# Minibinder design against a bacterial pyridoxamine 5'-phosphate oxidase family protein

Target sequence: MAEFFDKIEDKHQRFIEEQPMFFIATACADGRVNLSPKGMDTFKVLSPNRFVYLDLTGSGNETAAHIKKDGRVTVMFNSYTRNPLILRLYGQGHVIRPGHLEFDELSSNFIERSGTRQFISVDVESVQTSCGYAVPLMEISGERDTLEKWATTKGKDGLKEYKKIKNSQSIDGFDTGLNDE

Starting binder sequence: GREELKALLSEVNQAVVYVMDRMFDYEDLFRAGRGVKESDFEDYERLAEILEALKAIQDAIEAALQ

Predicted complex (target, then binder):
């Protein structure tokens, strides 16, 4: 059973805060669809129609390219417990990088991390809930720290160079916008 | 000594970075899907095994420094 809302309600925010991870999907008219898993200490609801997540430096940057070229974003959360629920957030994305007026304010919502690449801010147009009866029960066994240690070891200058070399284009060759600054 | 362990940790951290950078290169290749060979998956798997071993060493040194 699916239900639609025009904003993130308190019940949705409580559900979001309970989840250990989320998935983000983006697409353009051309190229491949992007789907990325993300950890939950990187997601913040700013208002009923706006959320942000902290995007950590990694191998891919398709989300930024797709937002620049198209803008559509879907975020999905799902229950892993006995109360099944799938929550989808639909909206328009914006990439916020160092130098943007909002960057420092958005940063204050999160624990400081060496690997911060950018924030993805989304203006929420629609919220959907559905049942997730086919989703299996799962139990989290721990968190990985490998990416955080990688980023810390690379340091600020190393990460800047890594992003320039590896994160400037998507796998389909679309500009991510990193070279615009 | 403590300073010697810190120096060793620094070397291990750099090795972890090197291996992860190589693994990210393979991940980019796999996502693009162009020119992927069976040996690329085998090489990636070997790097993952090496990374796991390096992580174990890293964790042991960090525990010793606590």
């Amino acid at each position: 059973m699916a239900e639609f809302f025009d904003k993130i309600e308190d019940k949705h925010q409580r559900f979001i805060e309970e989840q250990p991870m989320f998935f983000i999907a983006t697409a353009c008219a051309d190229g491949r669809v992007n789907l990325s898993p993300k950890g939950m200490d990187t997601f913040k609801v700013l208002s009923p129609n706006r959320f942000v997540y902290l995007d950590l430096t990694g191998s891919g940057n398709e989300t930024a390219a797709h937002i620049k070229k198209d803008g559509r974003v879907t975020v999905m959360f799902n229950s892993y417990t006995r109360n099944p629920l799938i929550l989808r957030l639909y909206g328009q994305g914006h990439v916020i990088r160092p130098g943007h007026l909002e960057f420092d304010e958005l940063s204050s919502n999160f624990i400081e991390r060496s690997g911060t690449r950018q924030f993805i801010s989304v203006d929420v147009e629609s919220v959907q809930t559905s049942c997730g009866y086919a989703v299996p029960l799962m139990e989290i066994s721990g968190e990985r720290d490998t990416l955080e240690k990688w980023a810390t070891t690379k340091g600020k200058d190393g990460l800047k160079e890594y992003k320039k070399i590896k994160n400037s284009q998507s796998i389909d060759g679309f500009d991510t916008g990193l070279n615009d600054e | 000594g403590r300073e010697e362990l810190k120096a060793l940790l620094s070397e291990v951290n750099q090795a972890v970075v090197y291996v992860m950078d190589r693994m990210f290169d393979y991940e980019d290749l796999f996502r693009a899907g162009r020119g992927v060979k069976e040996s690329d998956f085998e090489d990636y798997e070997r790097l993952a095994e090496i990374l796991e071993a390096l992580k174990a060493i890293q964790d042991a040194i960090e525990a010793a420094l606590q």

Every structure and binding outcome here was computed, and none was measured experimentally.

Trial 1. After Glu27 to Asp and Asp28 to Met, both in helix 1, the binder was predicted to hold the target far more tightly than the baseline, the starting design. Asp27 kept the hydrogen bond to target Ser59. Met28 traded a salt bridge with target Lys166 for packing against target Ser59 and Ile171. Covering that loop surface with a flexible, nonpolar side chain may have helped, although the substitutions were not tested separately. Both entered the baseline.

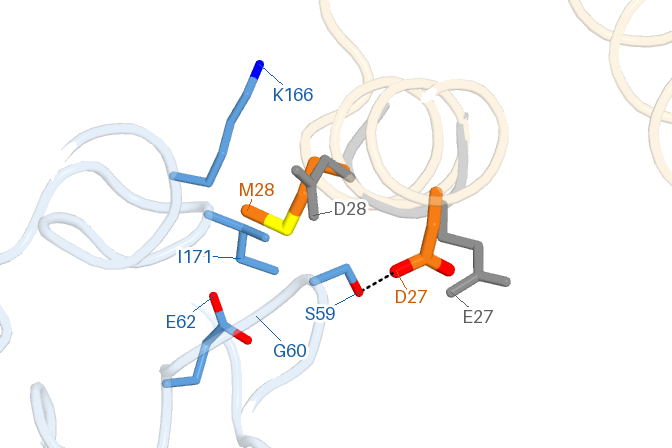
Asp28 to Met and Glu27 to Asp near target Ser59, Lys166 and Ile171, with old side chains gray, new ones orange and target residues blue. Here and below, any dashes link polar atoms that lie close in one sampled model; a bond that most other predictions lack is treated as absent in the text.

Trial 2. With Met28 to Tyr and, in helix 2, Glu62 to Arg, modelled binding moved sharply downward. Tyr28 hydrogen-bonded to the backbone of target Ser170 and still met Ile171, but left Ser59. Binder Arg62 replaced a salt bridge to target Lys149 with a potentially repulsive pairing of positive charges. The baseline stood.

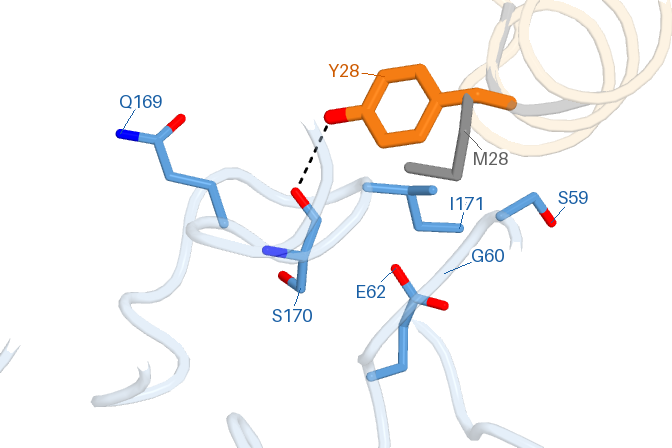
Met28 to Tyr beside target Ser59, Ser170 and Ile171.

Trial 3. Met28 to Asn with Lys55 to Leu, in helix 2, was a probable impairment and was dropped. The shorter, polar Asn28 hydrogen-bonded to the target's Ser59 backbone but no longer reached Ile171. Leu55 still rested against target Thr146 but could not keep the salt bridge to Asp145. Either loss could have mattered.

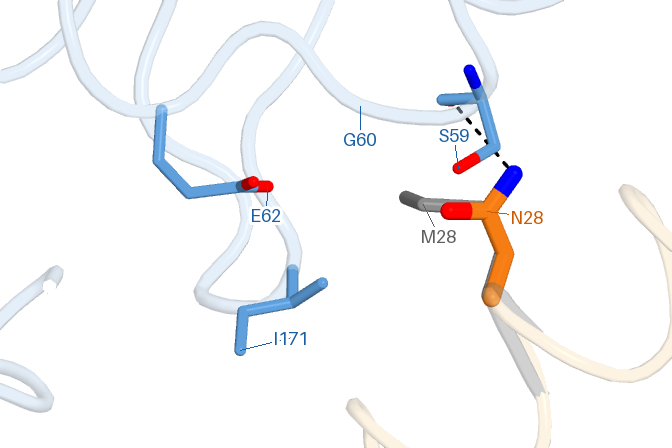
Met28 to Asn near target Ser59 and Ile171.

Trial 4. After Asn13 to Lys and Ala32 to Val, at opposite ends of helix 1, the binder was expected to grip more tightly than the baseline. Lys13 lay against target Thr153, as Asn had. Val32 kept the backbone hydrogen bond to target Arg32 and added contact with Ile171, plausibly a good match for its branched, nonpolar side chain. Elsewhere, binder Lys55 gained a hydrogen bond to target Thr146, while binder Glu62 lost its salt bridge to target Lys149. Both substitutions were carried forward.

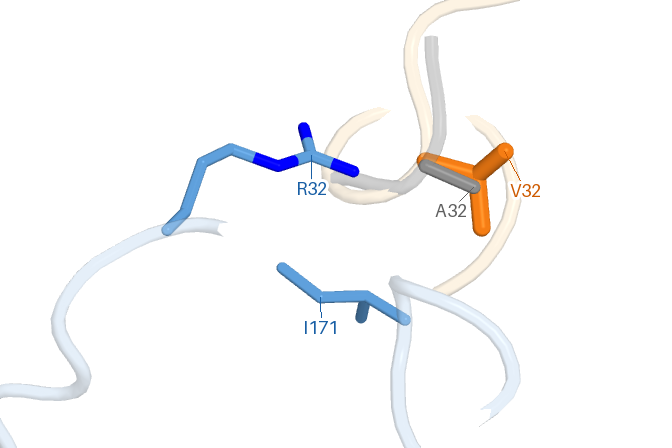
Ala32 to Val beside target Arg32 and Ile171.

Trial 5. Gln14 to Phe with Lys55 to Tyr sent predicted binding steeply downward, and the baseline was retained. Gln14, in helix 1, had only grazed target Thr153, whereas Lys55 had hydrogen-bonded to target Thr146 and lain against it and Lys149. The variant could not be placed on the target with confidence, so the effect of either aromatic ring remained unclear.

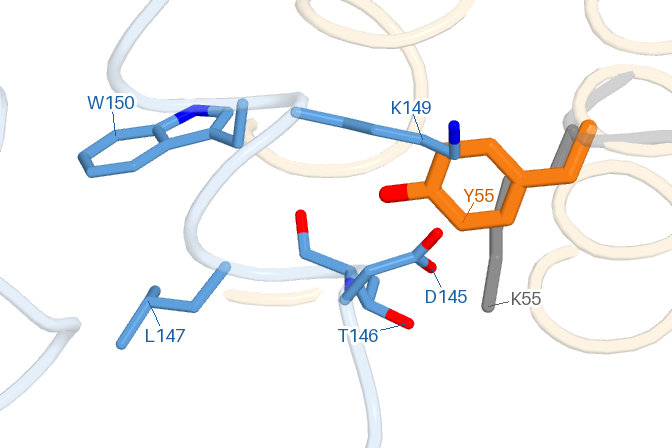
Lys55 to Tyr near target Asp145, Thr146 and Lys149, with the variant laid onto the earlier design's pose.

Trial 6. Met28 to Tyr with Leu51 to Tyr, in helix 2, was a probable major impairment. Tyr28 again exchanged contact with target Ser59 for a hydrogen bond to the Ser170 backbone. Tyr51 hydrogen-bonded to target Thr146, which Leu had hardly reached, but binder Lys55 lost its hold on that threonine. The new hydrogen bonds apparently did not make up for the displaced contacts, and neither substitution was kept.

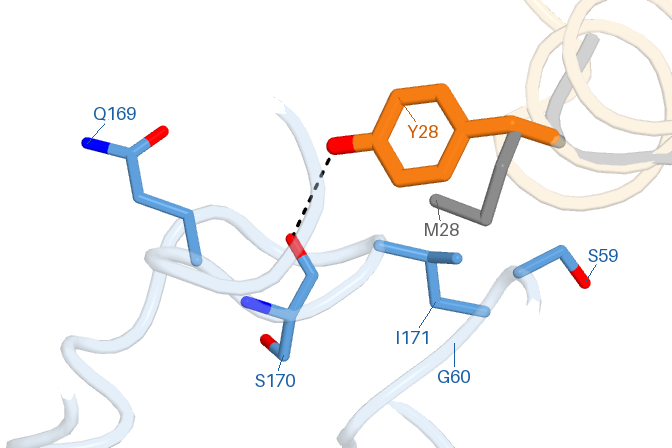
Met28 to Tyr near target Ser59, Ser170 and Ile171.

Trial 7. After Leu8 to Gln in helix 1 and Gln58 to Trp in helix 2, the modelled hold was tighter than the baseline's. Position 8 had no stable contact with the target before or after. Trp58 sat against target Lys149, as Gln had. A broad indole ring can cover more of a lysine's hydrocarbon stem, which might explain the gain, though Gln8 could have contributed indirectly. The pair joined the baseline.

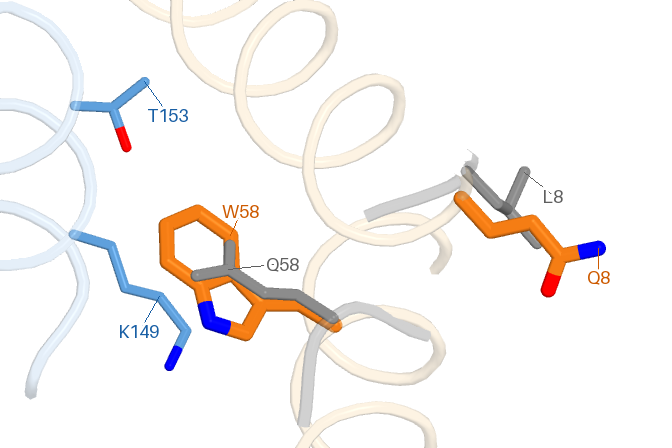
Gln58 to Trp and Leu8 to Gln, shown with target Lys149 and Thr153.

Trial 8. With Glu45 to Arg and Ile57 to Arg, both in helix 2, computed binding moved neither up nor down to any clear degree. Neither position engaged the target steadily in either form, which probably explains the tolerance. Binder Lys55 slipped off target Lys149 at no evident cost. The baseline stayed as it was.

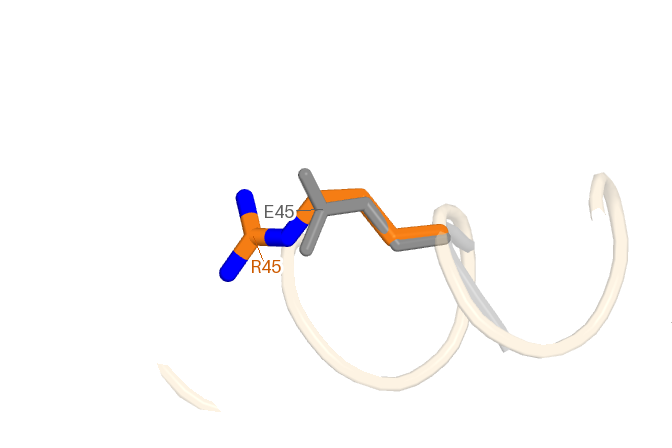
Glu45 to Arg, with no target residue close enough to be drawn.

Trial 9. Lys13 to Gln with Phe24 to Tyr, in helix 1, was a probable severe impairment and was set aside. Gln13 preserved the contact with target Thr153. Phe24 had nestled among target Ser59, Trp150 and Tyr162, and Tyr24 lost touch with Tyr162. The added hydroxyl may have fitted poorly in this largely aromatic site.

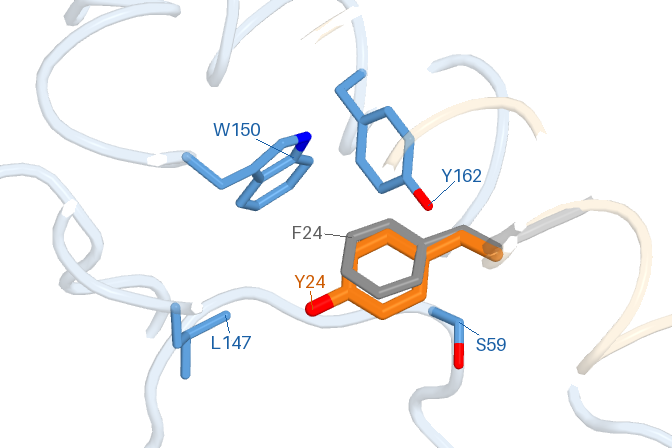
Phe24 to Tyr among target Ser59, Trp150 and Tyr162.

Trial 10. After Phe24 to Leu and Arg31 to Leu, late in helix 1, the binder was predicted to hold far more loosely than the baseline. Leu24 reached the same target residues as Phe, but with a smaller, nonaromatic surface. Leu31 kept the backbone hydrogen bond to target Arg32 and the contact with Ile171, while forfeiting the salt bridge to target Glu62. Both changes plausibly cost something, and both were discarded.

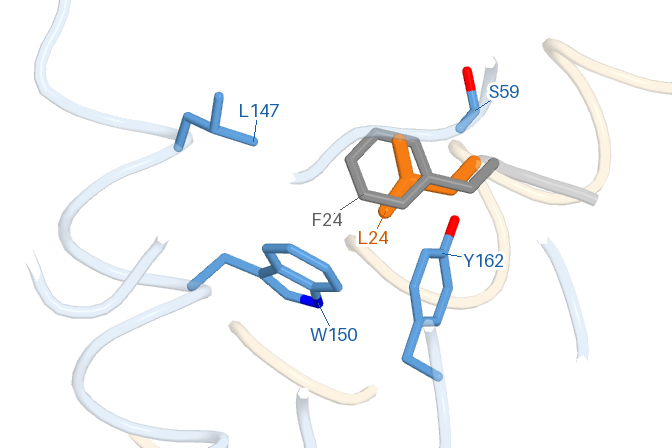
Leu in place of Phe24, near target Ser59, Trp150 and Tyr162.

Trial 11. Phe24 to Tyr with Asp59 to Asn, in helix 2, moved modelled binding far downward. Tyr24 again missed target Tyr162. Binder Asn59 removed a like-charge encounter with target Asp145, but reduced the salt bridge with target Lys149 to a hydrogen bond. Any relief from repulsion seemed too small to offset the losses. The baseline remained.

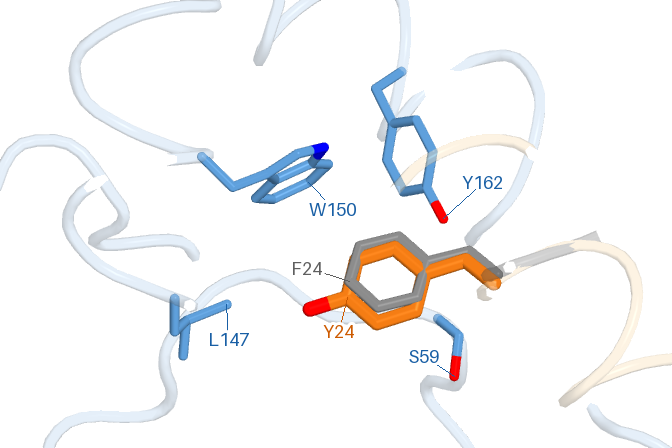
Phe24 to Tyr beside target Ser59, Leu147, Trp150 and Tyr162.

Trial 12. Phe24 to Tyr with Leu51 to Trp was a probable large impairment and was not adopted. Trp51 settled against target Thr146 while binder Lys55 left it, forming a salt bridge with target Asp145 instead. Binder Glu62 regained its bridge to target Lys149, but binder Met28 lost target Ser59, and Tyr24 once more lacked target Tyr162. The same pattern alongside different partner substitutions cast suspicion on Tyr24.

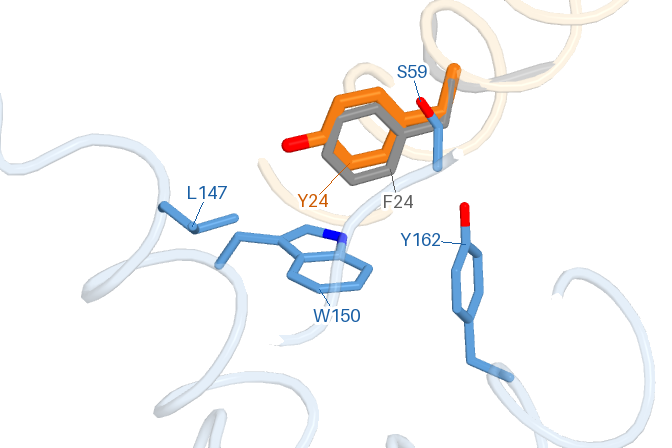
Tyr in place of Phe24, with target Ser59, Trp150 and Tyr162.

Trial 13. After Lys13 to Met and Phe24 to Leu, the expected grip was looser than the baseline's, so the pair was dropped. Met13 still met target Thr153, and Leu24 still met target Ser59, Trp150 and Tyr162. The contacts alone did not explain the decline, although leucine may have filled the site less well than a phenyl ring.

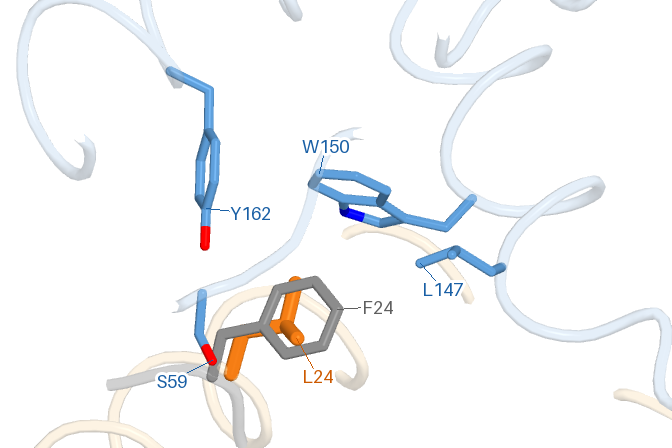
Phe24 to Leu among target Ser59, Leu147, Trp150 and Tyr162.

Trial 14. With Phe24 to Ile and Val32 to Thr, predicted binding fell a long way. Ile24 kept the same target neighbors but, like leucine, offered no flat ring. Thr32, close to valine in shape but more polar, lost target Ile171 and the backbone hydrogen bond to target Arg32, which it now only brushed. That end of helix 1 may have been less well anchored. The baseline was unchanged.

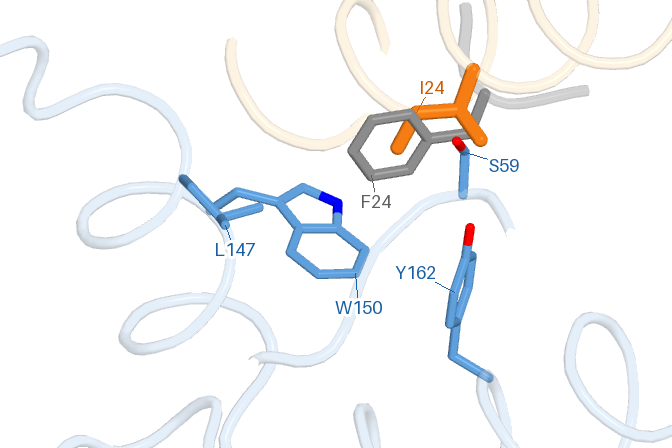
Phe24 to Ile near target Ser59, Trp150 and Tyr162.

Trial 15. Asp27 to Val with Lys55 to Glu was a probable wash and was not carried forward. Val27 could not hydrogen-bond to target Ser59 and scarcely met it. Glu55 preserved the contacts with target Thr146 and Lys149 and added a salt bridge to Lys149, but brought its negative charge near target Asp145. Binder Met28 also picked up target Gly60. Gains and losses may have cancelled.

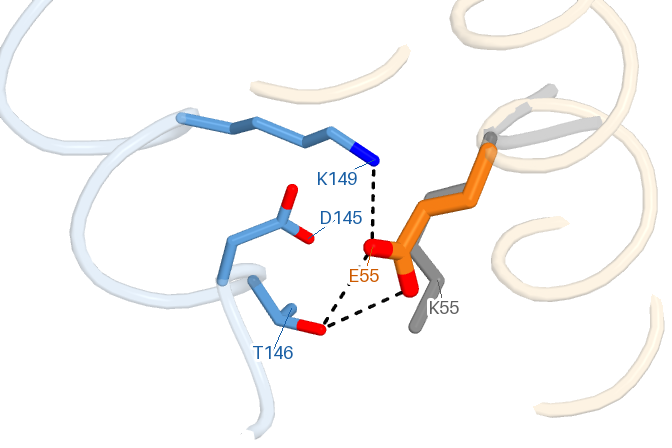
Lys55 to Glu beside target Asp145, Thr146 and Lys149.

Trial 16. After Asp27 to Glu and Val32 to Ala, both returns to the starting residues, the modelled hold was looser than the baseline's. Glu27 maintained the hydrogen bond to target Ser59. Ala32 kept its backbone bond to target Arg32 but fell short of Ile171, consistent with that nonpolar contact being useful. Asp27 and Val32 stayed.

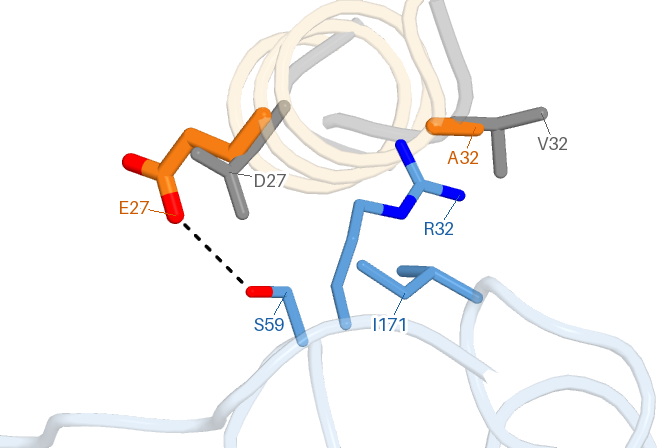
Val32 to Ala and Asp27 to Glu near target Arg32, Ser59 and Ile171.

Trial 17. Asp25 to Phe with Met28 to Leu, both in helix 1, drove computed binding strongly downward. Phe25 gave up the salt bridge to target Lys166 and found no lasting partner. Leu28 lost target Ser59 and only skimmed Ile171, suggesting that methionine's unbranched reach mattered beyond its nonpolar character. Neither substitution was retained.

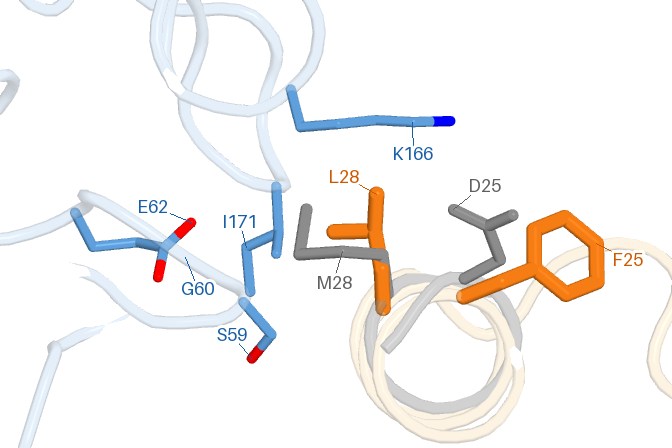
Met28 to Leu and Asp25 to Phe near target Ser59, Lys166 and Ile171.

Trial 18. Lys13 to Asp with Asp27 to Glu was a probable heavy impairment, and the baseline stood. Asp13 still touched target Thr153, but Glu27 this time lost the hydrogen bond to target Ser59. In helix 2, binder Lys55 and Asp59 both disengaged from target Lys149. The charge reversal at position 13 may have shifted the binder, though its effect was not isolated.

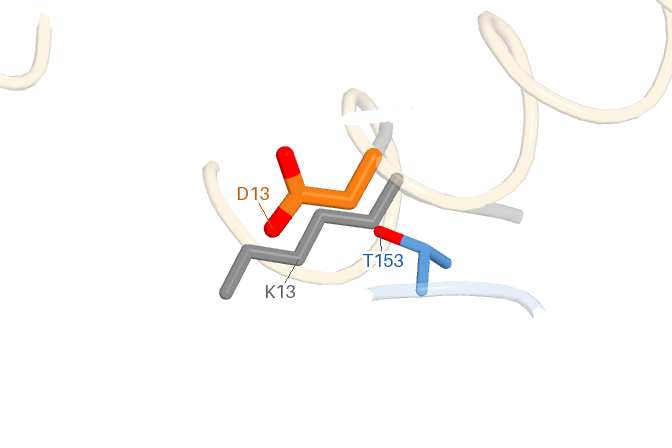
Lys13 to Asp beside target Thr153.

The best design overall came from trial 7 and combined Leu8 to Gln, Asn13 to Lys, Glu27 to Asp, Asp28 to Met, Ala32 to Val and Gln58 to Trp. It was predicted to bind far better than the starting design, with a confidently modelled interface.

Final binder sequence: GREELKAQLSEVKQAVVYVMDRMFDYDMLFRVGRGVKESDFEDYERLAEILEALKAIWDAIEAALQ

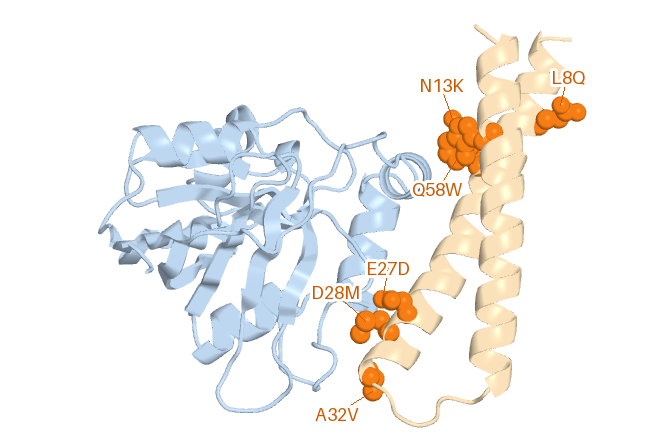
The whole final complex, with the target pale blue, the binder pale orange and side chains that differ from the start as orange spheres.

Since substitutions always came in pairs, the preferences at single positions were inferences. In helix 1, the predictions favored Phe24 against target Ser59, Trp150 and Tyr162, and every variant with Tyr, Leu or Ile there fared worse. They favored nonpolar Met28 and Val32 around target Ile171, with methionine also reaching Ser59. Supporting these were Asp27 hydrogen-bonded to target Ser59, Asp25 paired with target Lys166, Arg31 paired with target Glu62, and Lys13 against target Thr153. Binder Val17, Met20 and Asp21 all met target Trp150, and Asp21 also bridged to Lys154, but none was varied.

In helix 2, the predictions favored surrounding target Lys149 with the ring of Trp58, the acid of Asp59 and a long, polar residue at position 55 that also hydrogen-bonded to target Thr146. Lys served there, as did Glu in the one pairing tried. The predictions argued against Tyr, Asn or Leu at binder position 28, Ala or Thr at 32, Asp at 13, and bulky rings at 51 that accompanied the loss of Lys55's hold on Thr146. They also discouraged Arg at binder position 62, next to target Lys149, and giving up the salt bridges at binder positions 25, 31 and 59.